Biochemist: The target is a response regulator from Pedobacter, possibly just one domain of it.

Target sequence: MDLHLENMHQVILIDDDPTHHYLAEALIKHHKVLEDYRSYIDPKAALIDLVDAYYTTGQLPDIILLDLNMPGVSGWEFLEMFENLRALINKDIKVFIVTSSIDPNDKAKSQFYSAVKGFYSKPLSSEILKAVASSSSEK

Starting nanobody, numbered sequentially: EVQLVESGGGLVQAGGSLGLSCSASGLTFSLSAMGWYRQAPGKQREFVARITDDGSTKYADTVKGRFTISRDNAKNTVYLQMNSLKPEDTAVYYCSSLDEYAFLYWGQGTLVTVSS

Structural biologist: Every structure and outcome here comes from computation, with nothing measured by experiment.

Biochemist: What does Y to F at position 101, in the binder's CDR3, do?

Structural biologist: It is predicted to be harmless. The hydrogen bond to target N84 runs through the backbone and survives, so the hydroxyl seems dispensable. Binder L31 loses its backbone hydrogen bond to target K44 at no evident cost. The starting design remains the incumbent.

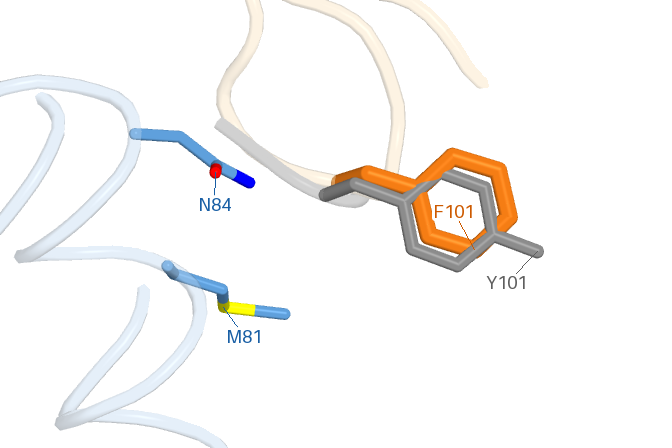
Y to F at position 101 near target M81 and N84, with the old side chain gray, the new one orange and target residues blue. The close-ups each come from a single predicted structure, whose polar contacts are dashed; only those that persist from model to model count as bonds in the text.

Biochemist: And A to P at position 33, in CDR1?

Structural biologist: The calculation disfavors it. Alanine rests against target I48, and proline reaches K44 as well. However, binder L98 loses touch with target V51, and binder A102 with target L85. The rigid ring may disturb how the neighboring CDR3 sits.

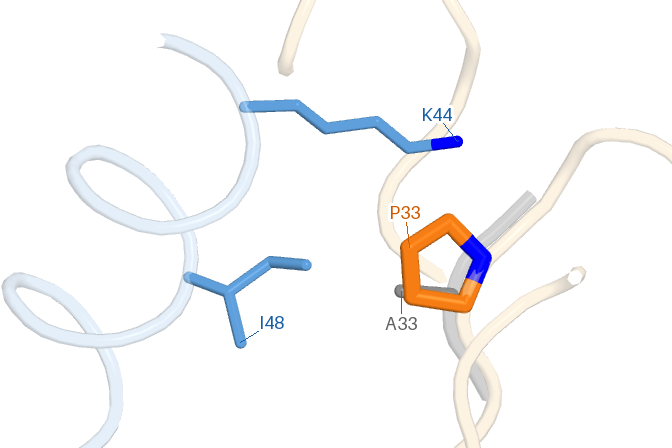
A to P at position 33, with target K44 and I48.

Biochemist: Next come D to S at position 53, L to N at 98 and F to L at 103.

Structural biologist: That is a large predicted loss, leaving no reliable placement of the nanobody. In the incumbent, D53 forms a salt bridge with target K44, L98 covers target I48 and V51, and F103 lies against target N84. Polar asparagine probably suits that hydrophobic pair poorly, but the changes cannot be separated.

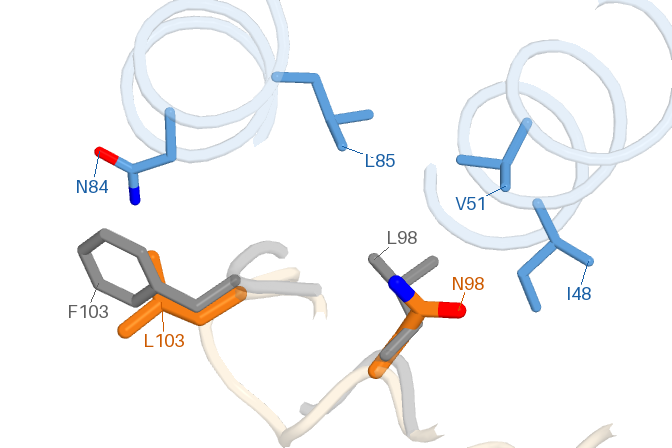
L to N at 98 and F to L at 103, overlaid on the incumbent's pose, with target I48, V51, N84 and L85.

Biochemist: What about F to E at position 103 alone?

Structural biologist: It is strongly disfavored by the calculation, and no dependable pose emerges. The ring lying against target N84 gives way to a carboxylate. Negative charge may be unwelcome here, though that contact alone doesn't explain so large an effect.

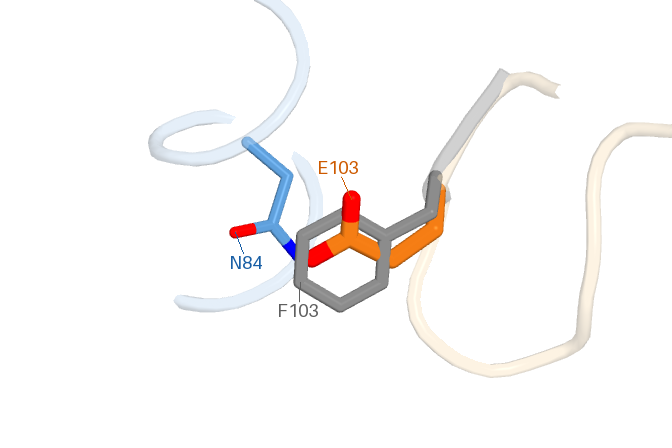
F to E at position 103, with target N84.

Biochemist: Suppose we combine D to E at position 53, K to I at 58 and E to R at 100.

Structural biologist: The variant badly underperforms in silico, with its position on the target uncertain. Isoleucine cannot replace the salt bridge from K58, in CDR2, to target D52. Arginine reverses a charge that only grazed target K44 and M81, while glutamate lengthens K44's partner at 53. Any of these could contribute.

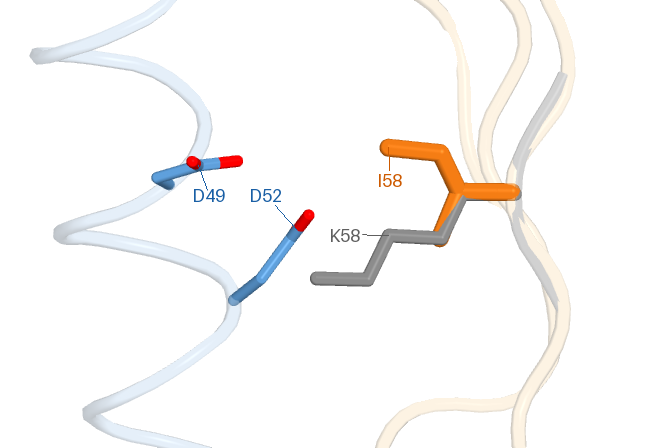
K to I at position 58, overlaid on the incumbent's pose, with target D49 and D52.

Biochemist: How does R to S at position 50, in CDR2, fare?

Structural biologist: It is predicted to be harmful. Arginine lies along target I48 and D52 and forms salt bridges with D49 and D52, whereas serine hardly reaches I48 or D52. Binder K58 also ends up near the like-charged target R38, and the binder's L31 and A102 lose their links to target K44 and L85, respectively. Both length and charge seem useful at 50.

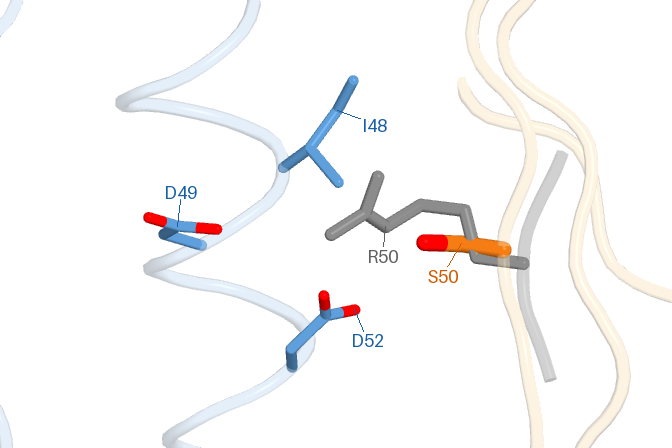
R to S at position 50, with target I48, D49 and D52.

Biochemist: Back at position 103, what does F to Y do?

Structural biologist: It comes out neutral in the calculation, so the incumbent stays. Tyrosine meets target N84 just as phenylalanine does, and its hydroxyl adds no evident interaction.

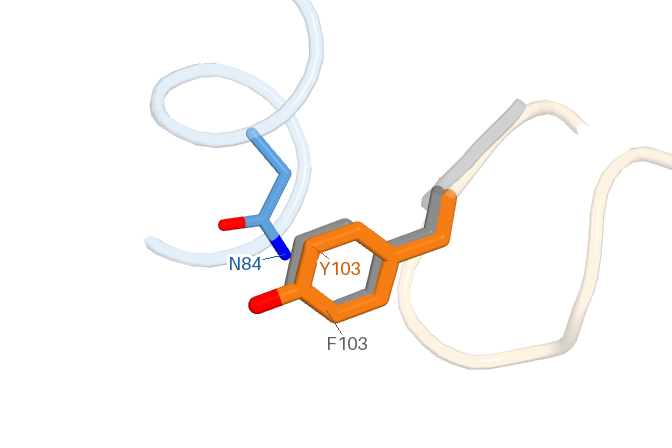
F to Y at position 103, with target N84.

Biochemist: Now take K to H at position 58, L to V at 98 and Y to W at 101.

Structural biologist: The calculation strongly disfavors this step and finds no trustworthy pose. Mostly uncharged histidine is a poor substitute in the salt bridge to target D52, and valine has less reach toward target I48 and V51. Tryptophan adds bulk near target N84. Which matters most is unresolved.

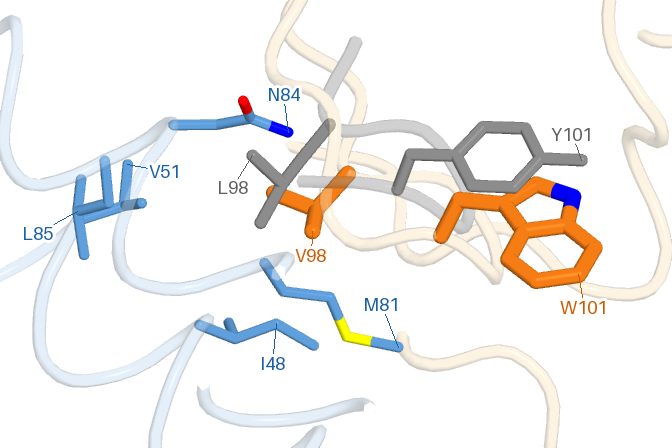
L to V at 98 and Y to W at 101, with target I48, V51, M81, N84 and L85.

Biochemist: And Y to L at position 101?

Structural biologist: That is neither a predicted gain nor a loss, and it is not kept. Leucine preserves the backbone hydrogen bond to target N84, so this position apparently needs no aromatic ring.

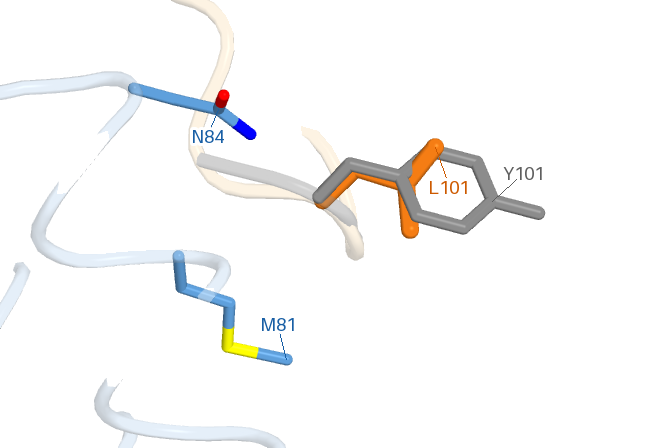
Y to L at position 101, with target M81 and N84.

Biochemist: What happens with R to K at position 50, T to L at 52 and F to P at 103?

Structural biologist: They are predicted to be very harmful together, and the docking becomes uncertain. Lysine keeps the charge facing target D49 and D52 but lacks arginine's broad hydrogen-bonding head. Leucine enlarges a residue that only brushed target I48, and proline constrains the loop beside target N84. None is tested in isolation.

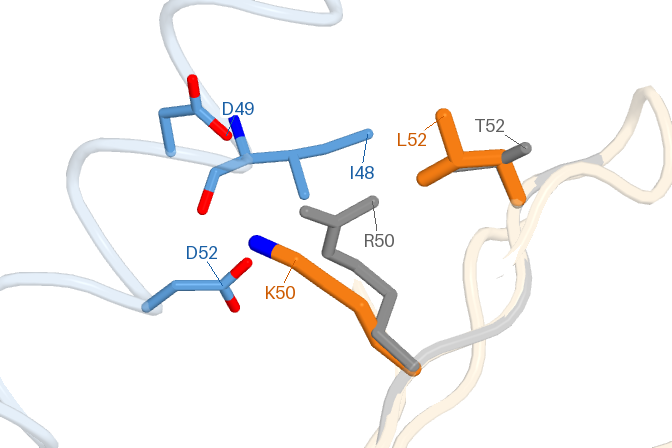
R to K at 50 and T to L at 52, overlaid on the incumbent's pose, with target I48, D49 and D52.

Biochemist: Then R to L at position 50, K to G at 58 and Y to R at 101?

Structural biologist: Here the predicted loss is large, without a credible pose. The binder gives up the positive charges that pair with target D49 and D52. That is a plausible cause, although the new arginine at 101, whose backbone bonded to target N84, may share the blame.

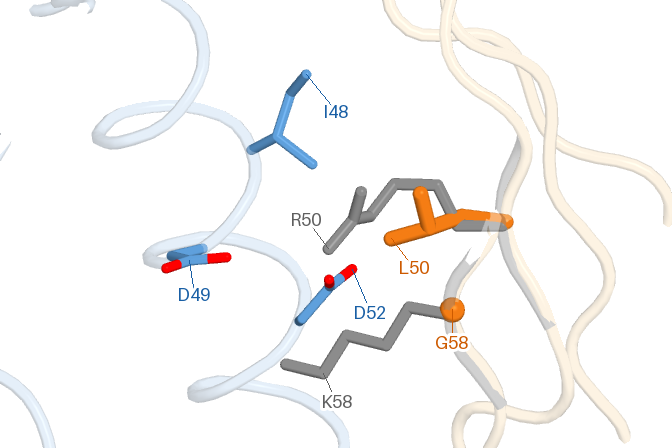
R to L at 50 and K to G at 58, overlaid on the incumbent's pose, with target I48, D49 and D52.

Biochemist: What does A to S at position 33 give?

Structural biologist: It is favored by the calculation and becomes the incumbent. Serine only skims target I48, and binder R50 loses its salt bridge to target D49, which binder K58 now pairs with alongside D52. Binder L104 lies against target L88 instead of V51. The interface seems to resettle a little, but the contacts don't clearly explain the gain.

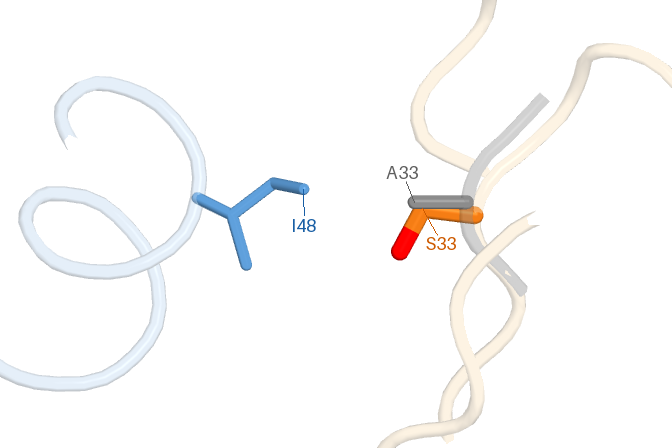
A to S at position 33, with target I48.

Biochemist: On that background, consider D to P at position 53, K to F at 58 and L to M at 98.

Structural biologist: This falls far short of the incumbent in silico, with no reliable pose. Proline and phenylalanine cannot make the salt bridges to target K44, D49 and D52, and methionine alters the fit over target I48 and V51. The lost charges may matter, but their share is unknown.

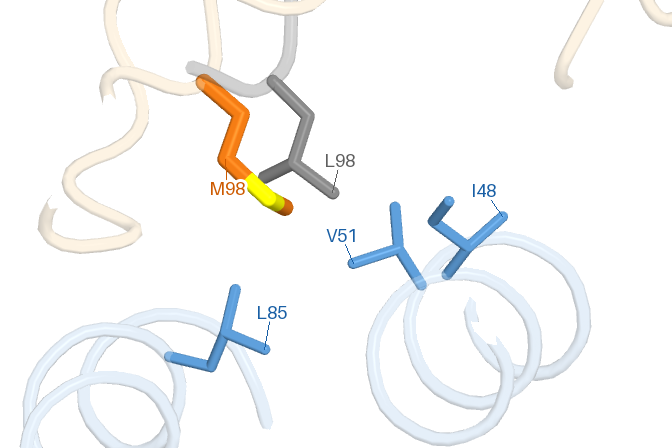
L to M at position 98, with target I48, V51 and L85.

Biochemist: How about R to Y at position 50, A to V at 102 and F to E at 103?

Structural biologist: The combination is heavily disfavored by the calculation, and its placement is doubtful. Tyrosine gives up the salt bridge to target D52, and glutamate at 103 was already damaging alone. We therefore learn little about valine at 102, where alanine touched target M81.

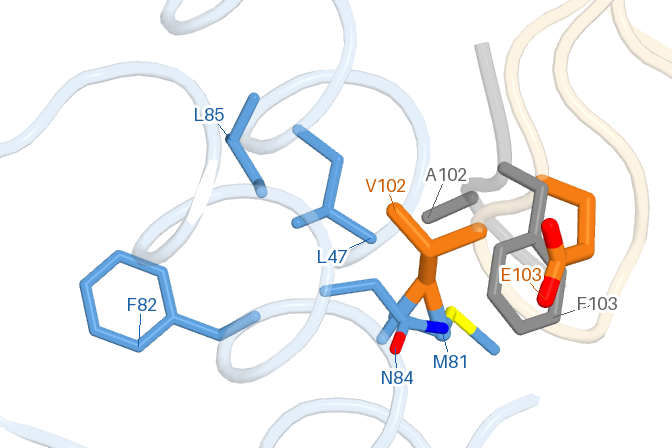
A to V at 102 and F to E at 103, with target L47, M81, F82, N84 and L85.

Biochemist: Next are L to V at position 98, E to D at 100 and L to F at 104.

Structural biologist: That brings a large predicted loss, and the pose shifts. Valine contacts target K44 and I48 instead of I48 and V51. Phenylalanine leaves target L88 for L47, I48 and V51, and residue 100 grazes target K44 instead of M81. Binder D99 gains a backbone hydrogen bond to K44, but binder D53 loses its salt bridge there, and binder Y101 and F103 both let go of target N84. The new contacts apparently cannot make up for a displaced CDR3.

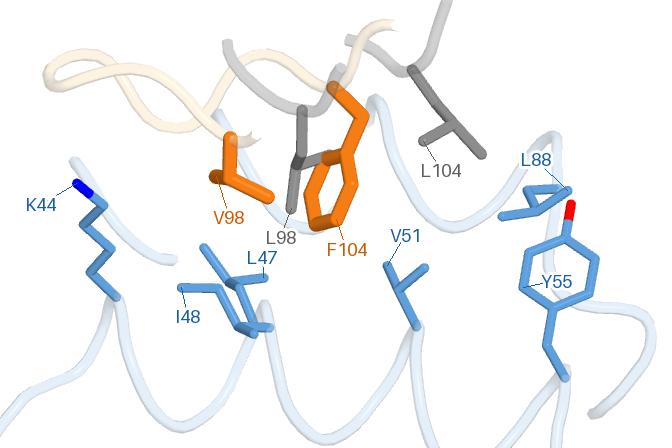
L to F at 104 and L to V at 98, with target K44, L47, I48, V51, Y55 and L88.

Biochemist: And Y to F at position 101, A to I at 102 and F to R at 103?

Structural biologist: This variant outperforms the incumbent in silico and replaces it. Where alanine touched only target M81, isoleucine reaches K44, L47, M81 and L85. F101 keeps the backbone hydrogen bond to target N84, and R103 still lies against it, while binder D53 loses its salt bridge to K44. Fuller hydrophobic contact at 102 is an attractive explanation, and F101 was neutral earlier, but arginine could also contribute.

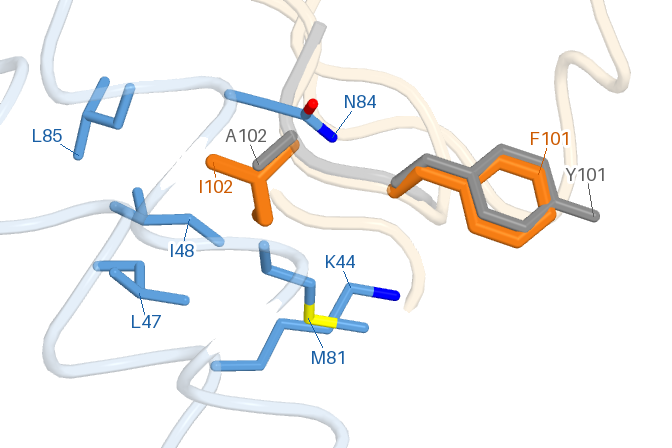
A to I at 102 and Y to F at 101, with target K44, L47, I48, M81, N84 and L85.

Biochemist: What does L to N at position 104 do?

Structural biologist: It is predicted to be very harmful. Leucine sits against target L88, whereas asparagine makes only glancing contact with L88 and Y55. A polar amide is probably a poor match for this nonpolar surface.

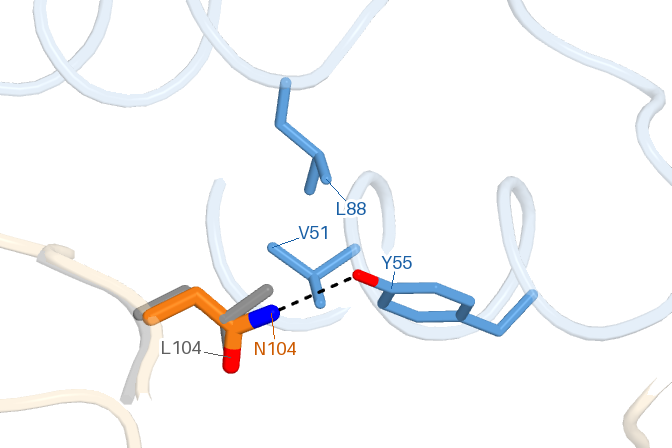
L to N at position 104, with target V51, Y55 and L88.

Biochemist: And S to F at position 33?

Structural biologist: The calculation strongly disfavors it, and no convincing pose remains. Serine only just meets target I48. Given the result with proline too, there seems to be little room here for anything larger than alanine or serine.

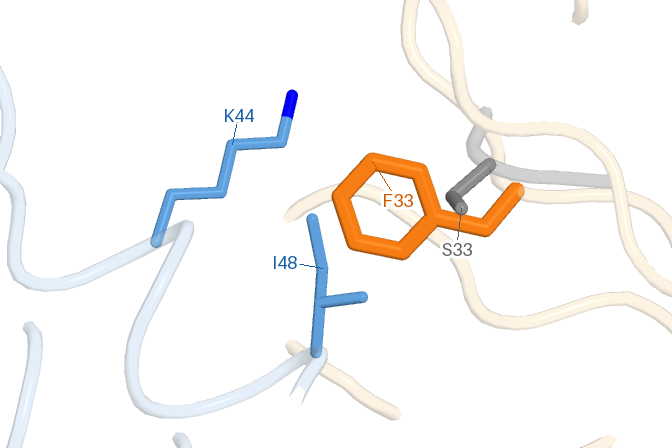
S to F at position 33, with target K44 and I48.

Biochemist: Which design comes out best overall?

Structural biologist: The one carrying A to S at position 33, Y to F at 101, A to I at 102 and F to R at 103. It far outperforms the start in silico, and its interface is predicted with confidence.

Final sequence: EVQLVESGGGLVQAGGSLGLSCSASGLTFSLSSMGWYRQAPGKQREFVARITDDGSTKYADTVKGRFTISRDNAKNTVYLQMNSLKPEDTAVYYCSSLDEFIRLYWGQGTLVTVSS

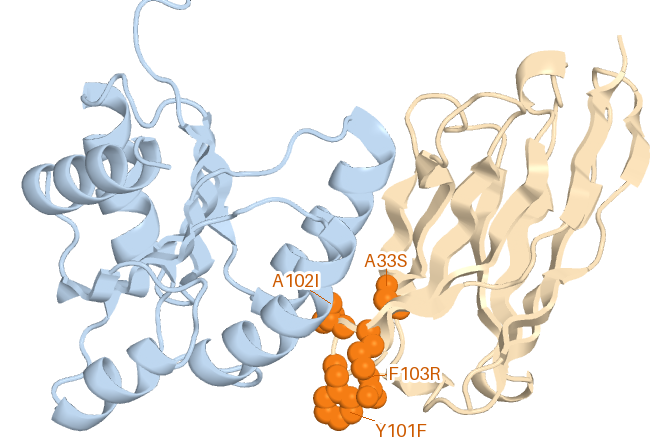
The final complex, with the target pale blue, the binder pale orange and side chains that differ from the start as orange spheres.

Biochemist: So what does this target want from a binder?

Structural biologist: The predictions favor hydrophobic cover for its helical face, with positive charge alongside. In CDR3, that means L98 over target I48 and V51, I102 against target L47, M81 and L85, and L104 against target L88. In CDR2, long basic side chains at 50 and 58 pair with target D49 and D52, with the more direct evidence for R50. Framework residues Y37, R45, F47 and W106 surround target Y55, and binder Y37 hydrogen-bonds to target D52, though none of these is varied.

Target N84 takes a backbone hydrogen bond from binder position 101, which accepts tyrosine, phenylalanine or leucine. It also meets position 103, where an aromatic ring or, in the final combination, arginine fits. Position 33 does best small, preferably as serine, and the salt bridge to target K44 appears expendable. The predictions argue against proline or bulk at 33, a short uncharged residue at 50, glutamate at 103, asparagine at 104, and combinations that pull CDR3 away from target N84.